# Fitting a minibinder to a bacterial alpha/beta hydrolase

This site mixes charged side chains with glycine- and proline-containing loops, so a binder must cover an uneven surface while compensating polar groups for the water they lose. The target is a bacterial alpha/beta fold hydrolase functionally coupled to phosphoribulokinase. All structures and binding effects here are computed predictions, not laboratory measurements.

Target sequence: MPTALESLTVDAEGLALHVRQRAAASAPAVLFLHGWLDHSHSFDAVVAHLPETWRLVLLDFRGMGRSAHVGPGATYHFSDYALDVEATLDGLGLDAVHVVGHSLGGIVAQAYAAARPERVKSVTLIESLGPAGGPPEGALGRLRSALNDARRPPNRKRYPSVEAAAARLLENSPTLTQGAALYLARHGTEPVDGGLAFTFDPRHRRRFGMGYDEAQWMALQAHITCPVHLILATHGLRHDDALMRSREQGLRTLAHPPLHIPGGHHVHMEKPAVVAEALIRAIH

Starting 92-residue binder: DILDFVIRFLERLLDRLENGEFTPNDWDDLDDFFGGYNDNVQQFYHMLDPEEKARYRRAVRRYFYRQKISLEEFLRELLEIVRRARERARRQ

Here is the predicted structure of the unmutated complex.
Amino acid sequence: MPTALESLTVDAEGLALHVRQRAAASAPAVLFLHGWLDHSHSFDAVVAHLPETWRLVLLDFRGMGRSAHVGPGATYHFSDYALDVEATLDGLGLDAVHVVGHSLGGIVAQAYAAARPERVKSVTLIESLGPAGGPPEGALGRLRSALNDARRPPNRKRYPSVEAAAARLLENSPTLTQGAALYLARHGTEPVDGGLAFTFDPRHRRRFGMGYDEAQWMALQAHITCPVHLILATHGLRHDDALMRSREQGLRTLAHPPLHIPGGHHVHMEKPAVVAEALIRAIH
Amino acid sequence: DILDFVIRFLERLLDRLENGEFTPNDWDDLDDFFGGYNDNVQQFYHMLDPEEKARYRRAVRRYFYRQKISLEEFLRELLEIVRRARERARRQ
């Protein structure tokens, strides 16, 4: 019987972060970072295939999953997610860990590994090659869009059932199985007046700021010194795009050619045993 | 199929926009579609030929970065691009 994950709270300067962990006496310790508007339960199928001796840490980023939302008038910035990683390691007394990041979580993993090489033993990236951004000439347009977005109140759509919420997830990610979508919706919704709503803070959709310039990202990425492993889905991120290829080539410590798995952007939920096997090979 | 889904998605949003019925949920759908949370964007882009990809990239720049076209004009351009790709795929 696999050991159950226990829930706890980690303090990030007054913001309560929800963490699930499996404490273990032996190494390795592995931190899992989920994607944008997602939650840590997206890794549950993968971790069920991992050795029982591994210490597992599954973080819900601020404003997502069961972690607290920022206060009134505040917004979410990319660097805030890296602060959550550090607060989690500090709050759990972990010196250095292996990091597994999906999508946004992989972008955060890269940034954190570059900034804190002493805290990160390796990075495994699932469907993650870098942030959404654009060329410098788009900065004004991005700011204008952010100001326009701020005029709309945050929207928390109500769903009559978990099945309806799952159908919404399938609409965005049609390669998910119905079971995976139901699992995500079950763990990613909460009761509200008039039904269910996703637990994530809708203010994450407000795209404040001018975004990352590609030269800035590539400069940061170049400081990653730990081993990096890359897992890509055949129907996920594109690899023949010059930008995506440039980012892959910029992973100077890429341990092996990228592992390609049949599936979509949530390939870790679609093929959890295959992803787990890759993690076991990568993390030693 | 992916191209059929994208066409119906764009047609729905465009119809609601033209009729003054665009809701907060429609804005969320739009944000999810272009914000990288919708796998269909990644998949249909792969199905475009080089000319269609260039048109798509130009439309994105003109709407999101340069603010040179309206949302309505943007959605119409995308719909035309995807319809071209579907017609090409059906002839093959």

Below, Trp36 and residues numbered above 100 belong to the target, and the others to the binder. Each step makes several substitutions in the best design so far, so none is tested alone.

## Phenylalanine 5 to tryptophan, tryptophan 27 to phenylalanine, asparagine 38 to glutamine

Q: Phe5 rests against Glu171 and Trp27 against Arg152, while Asn38 grazes Asn172. What does resizing them do?

A: It gives a poorer predicted binder. Trp5 adds contacts, Phe27 keeps Arg152 and Gln38 hydrogen-bonds to Ser103, so the contacts leave the decline unexplained.

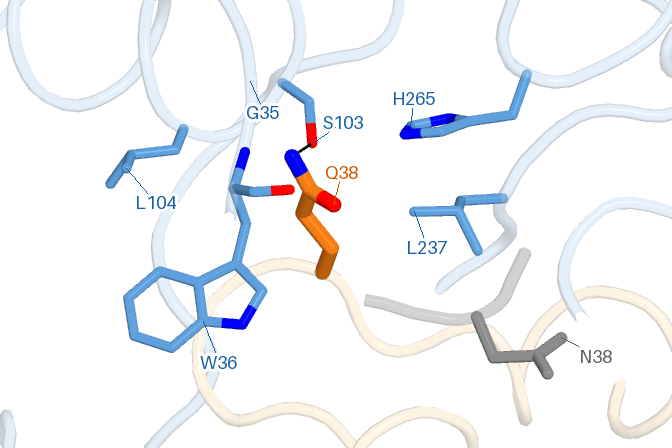
Asparagine 38 (gray) to glutamine (orange), with target residues in blue, including Trp36 and Ser103. The close-ups each come from a single predicted structure, whose polar contacts are dashed; the text counts only contacts that most of the models share.

## Aspartate 32 to asparagine, tyrosine 45 to phenylalanine, glutamine 67 to leucine

Q: Asp32 forms salt bridges with Arg168 and Arg205, Tyr45 has no steady partner, and Gln67 hydrogen-bonds to Gly141 and Ser145. How do less polar replacements fare?

A: The result is a far poorer predicted binder that cannot be placed reliably on the target. Losing salt bridges and side-chain hydrogen bonding is a plausible cause.

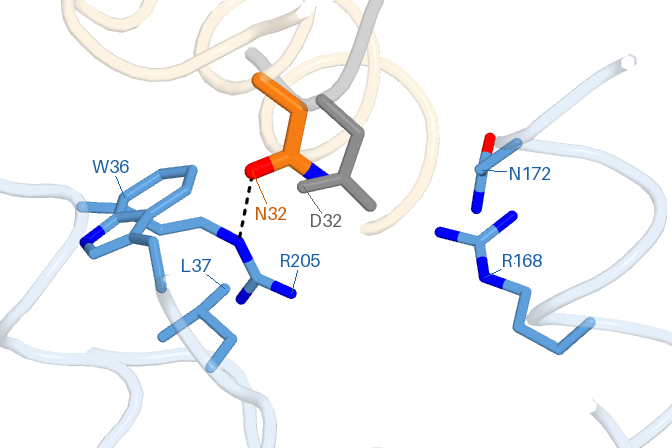
Aspartate 32 to asparagine, with target Arg168 and Arg205.

## Isoleucine 2 to valine, asparagine 38 to aspartate, arginine 66 to tyrosine

Q: Ile2 makes no lasting contact, Asn38 grazes Asn172, and Arg66 scarcely reaches Glu137. What happens?

A: This is a better predicted binder, and all three substitutions carry forward. Asp38 meets Asn172, and Tyr66 lies across Pro135, Glu137 and Gly138, a patch that may suit a flat ring.

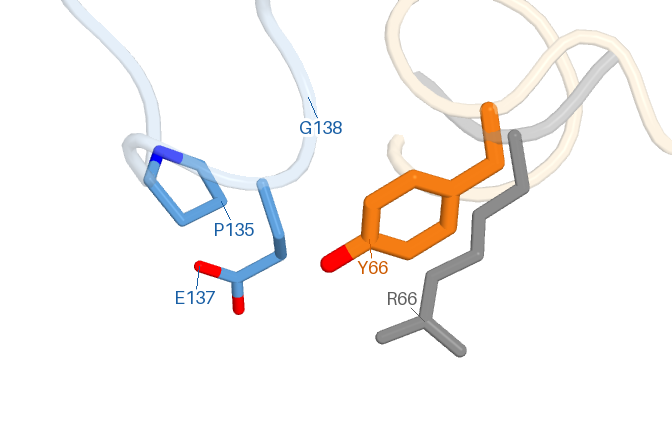
Arginine 66 to tyrosine, with target Pro135, Glu137 and Gly138.

## Asparagine 40 to methionine, glutamine 43 to arginine, tyrosine 65 to tryptophan

Q: Asn40 and Tyr65 hydrogen-bond to the backbones of Glu171 and Gly133, respectively, and Gln43 skims Thr175. Does added bulk matter?

A: Predicted binding is about unchanged, and nothing is kept. Met40 contacts Asn172 and Trp65 still covers Gly133 and Gly134, perhaps offsetting the lost hydrogen bonds.

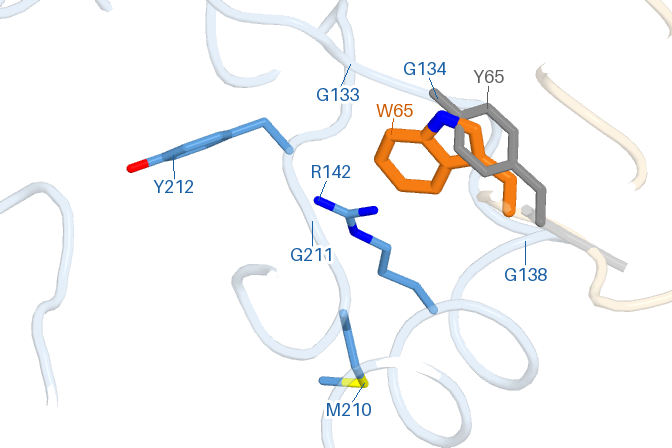
Tyrosine 65 to tryptophan, with target Gly133, Gly134 and Arg142.

## Valine 41 to aspartate, methionine 47 to tyrosine, arginine 61 to lysine

Q: None of these residues steadily touches the target. What follows from replacing them?

A: A better predicted binder emerges, and all three are kept. The pose shifts, with Asp41 against Arg238 and Tyr47 against His235, while Lys61 stays clear. Engaging this target loop probably contributes.

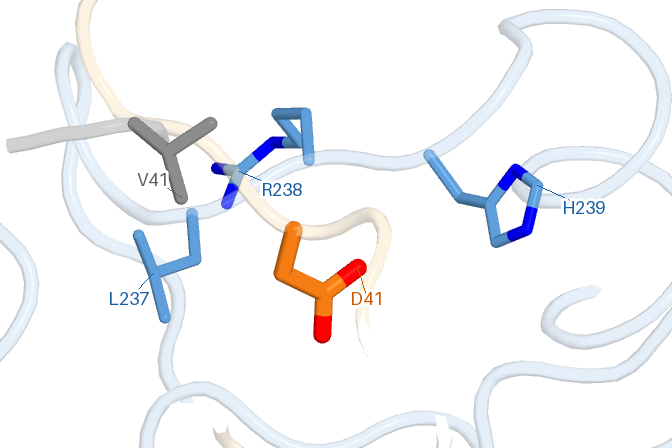
Valine 41 to aspartate, with target Leu237, Arg238 and His239.

## Asparagine 25 to phenylalanine, glycine 35 to leucine, glutamine 43 to lysine

Q: Asn25 hydrogen-bonds to Asn155, and Gln43 to Thr175 and His265, while Gly35 brushes Trp36. What is the effect?

A: The design becomes a far poorer predicted binder. Leu35 reaches Leu237 and Lys43 turns to Asn172, while neither Phe25 nor Asp28 hydrogen-bonds to Asn155. That loss, or a stiffer binder loop without glycine, may be responsible.

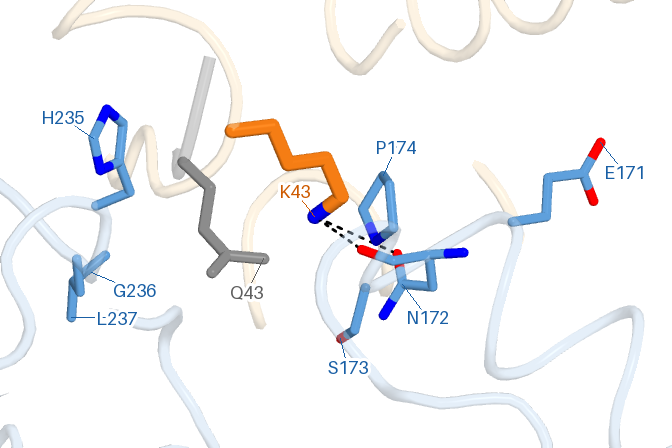
Glutamine 43 to lysine, with target Asn172 and Pro174.

## Asparagine 25 to phenylalanine, aspartate 39 to asparagine, tyrosine 65 to methionine

Q: Asn25 hydrogen-bonds to Asn155, Asp39 grazes Ala132, and Tyr65 bonds to Gly133's backbone. How does this combination compare?

A: It is a much poorer predicted binder. Met65 touches Pro135 but loses the Gly133 bond. The Asn155 hydrogen bonds vanish again, casting suspicion on Phe25 without isolating it.

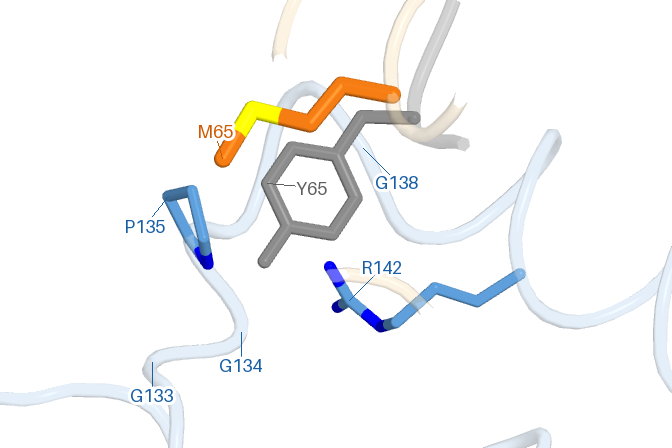
Tyrosine 65 to methionine, with target Gly133, Pro135 and Gly138.

## Arginine 12 to leucine, aspartate 32 to proline, tyrosine 45 to methionine

Q: Arg12 pairs with Glu171 but sits near like-charged Arg168, Asp32 pairs with Arg205, and Tyr45 leans on Arg238. Where does the balance fall?

A: A far poorer predicted binder results. Both salt bridges disappear and Met45 finds no steady partner, apparently outweighing any relief from repulsion. Proline may also distort the binder's second helix.

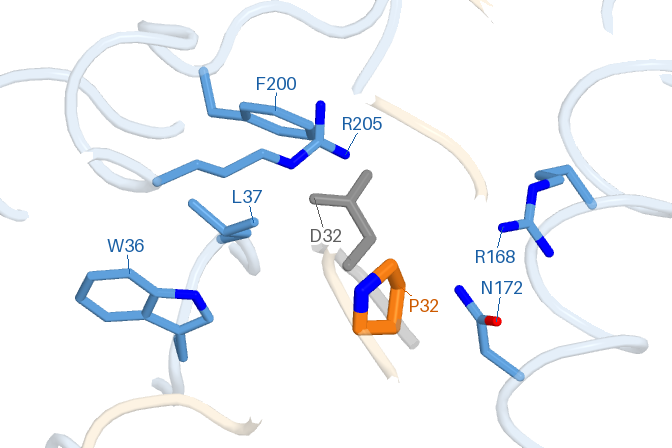
Aspartate 32 to proline, with target Arg168, Asn172 and Arg205.

## Phenylalanine 5 to arginine, tyrosine 37 to glutamate, tyrosine 66 to aspartate

Q: Phe5 touches Pro174, Tyr37 touches Leu104, and Tyr66 covers Glu137 and Gly138. What happens when charges replace rings?

A: The variant is a poorer predicted binder. Arg5 keeps Pro174 and Glu37 meets Ala132, but Asp66 loses contact, possibly because it is short and repelled by Glu137.

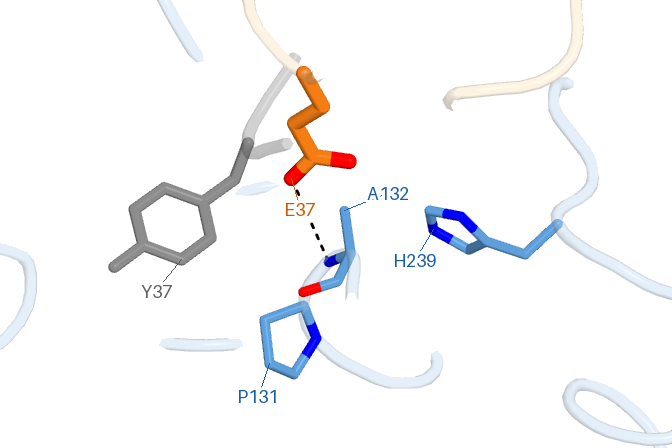
Tyrosine 37 to glutamate, with target Pro131, Ala132 and His239.

## Aspartate 28 to proline, aspartate 38 to arginine, lysine 53 to arginine

Q: Asp28 bonds to Asn155 and Arg205, Asp38 touches Ala132, and Lys53 pairs with Asp241. What is the outcome?

A: These make a far poorer predicted binder. Pro28 and Arg53 lose those bonds, and Arg38 pairs with Asp149 but approaches Arg152 and Arg207. Lost pairing, repulsion and helix strain could all contribute.

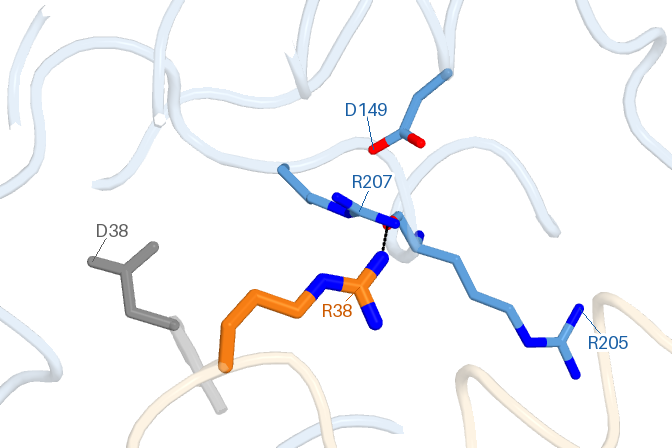
Aspartate 38 to arginine, with target Asp149, Arg205 and Arg207.

## Aspartate 31 to isoleucine, glutamine 43 to alanine

Q: Asp31 pairs with Arg152, and Gln43 hydrogen-bonds to Thr175 and His265. How do nonpolar replacements fare?

A: They yield a better predicted binder, and both carry forward. Ile31 lies against Arg205 and Ala43 against His235, while Asp41 gains a hydrogen bond to His265. The small alanine may let the neighboring binder loop settle.

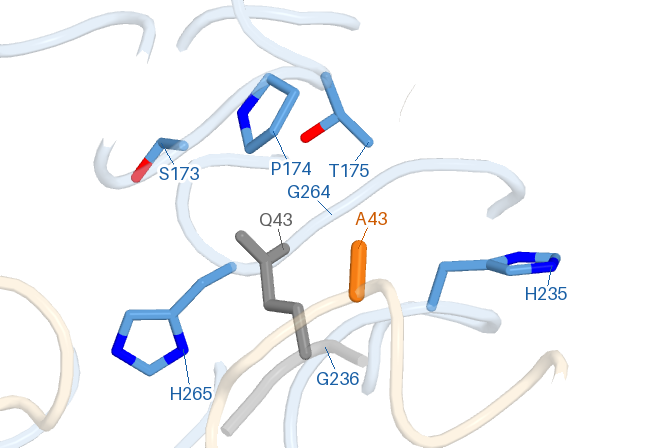
Glutamine 43 to alanine, with target Thr175, His235 and His265.

## Aspartate 28 to serine, phenylalanine 33 to proline

Q: Asp28 bonds to Asn155 and Arg205, whereas Phe33 only brushes Asn172 and nearby residues. What changes?

A: This is a much poorer predicted binder. The pose shifts, and Ser28 keeps Asn155 but loses Arg205. The missing charge, a proline in the helix, or both may be the cause.

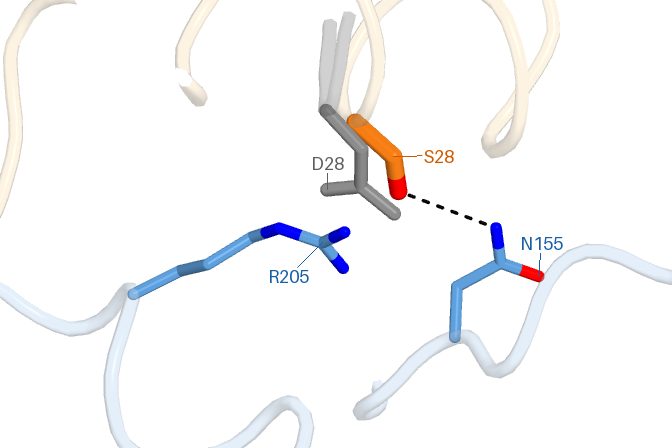
Aspartate 28 to serine, with target Asn155 and Arg205.

## Phenylalanine 5 to tryptophan, aspartate 29 to glutamate, tyrosine 65 to glutamate

Q: Phe5 touches Pro174, Asp29 pairs with Lys157 and Arg168, and Tyr65 covers Gly133 through Pro135. How does the design respond?

A: It becomes a poorer predicted binder. Trp5 keeps Pro174, Glu29 keeps its salt bridges but nears like-charged Glu171, and Glu65 trades the glycine contacts for pairing with Arg142. Repulsion and the lost ring may outweigh that gain.

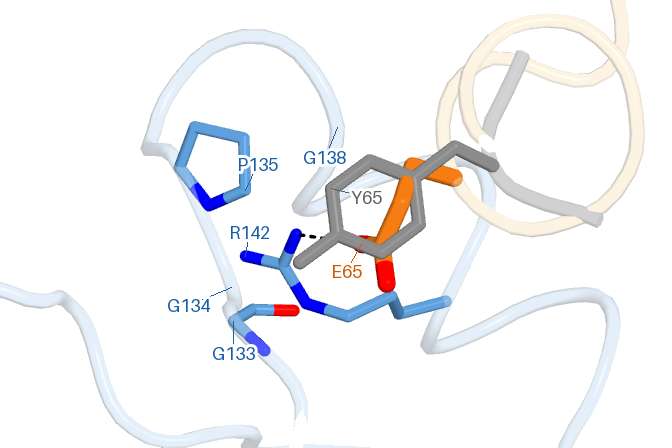
Tyrosine 65 to glutamate, with target Gly133, Pro135 and Arg142.

## Arginine 12 to valine, glycine 35 to tryptophan, histidine 46 to threonine

Q: Arg12 pairs with Glu171, Gly35 brushes Trp36, and His46 hydrogen-bonds to the backbones of Thr234, Gly236 and Leu237. What results?

A: The step produces a far poorer predicted binder. Trp35 reaches Trp36 and Leu237, and Thr46 bonds to His235, but these seem not to repay the lost backbone bonds and salt bridge.

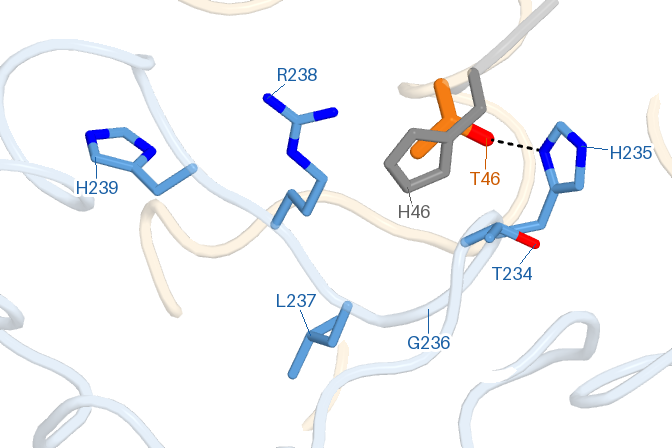
Histidine 46 to threonine, with target Thr234 through His239.

## What this target wants from a binder

The best design overall, a far better predicted binder than the start, carries Val2, Ile31, Asp38, Asp41, Ala43, Tyr47, Lys61 and Tyr66.

Final sequence: DVLDFVIRFLERLLDRLENGEFTPNDWDDLIDFFGGYDDNDQAFYHYLDPEEKARYRRAVKRYFYYQKISLEEFLRELLEIVRRARERARRQ

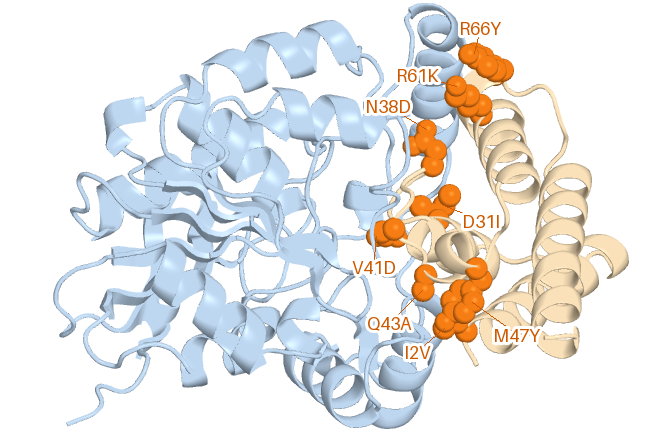
The final complex, with the target pale blue, the binder pale orange and changed side chains as orange spheres.

As far as grouped substitutions can show, the predictions favor aspartates at binder positions 28, 29 and 32 facing the target's Lys157, Arg168 and Arg205, with nonpolar Ile31 alongside. They also favor Asn25 bonding to Asn155 and Arg12 pairing with Glu171.

Elsewhere, they favor aromatic rings at 65 and 66 over the target's glycine-rich stretch, and Phe5 against Pro174. Around His235 and His265, they prefer hydrogen-bonding Asp41 and His46, aromatic Tyr47 and small Ala43.

The poorer predicted binders suggest avoiding prolines in the second helix, bulk at 35, phenylalanine at 25, and charges in place of interface rings.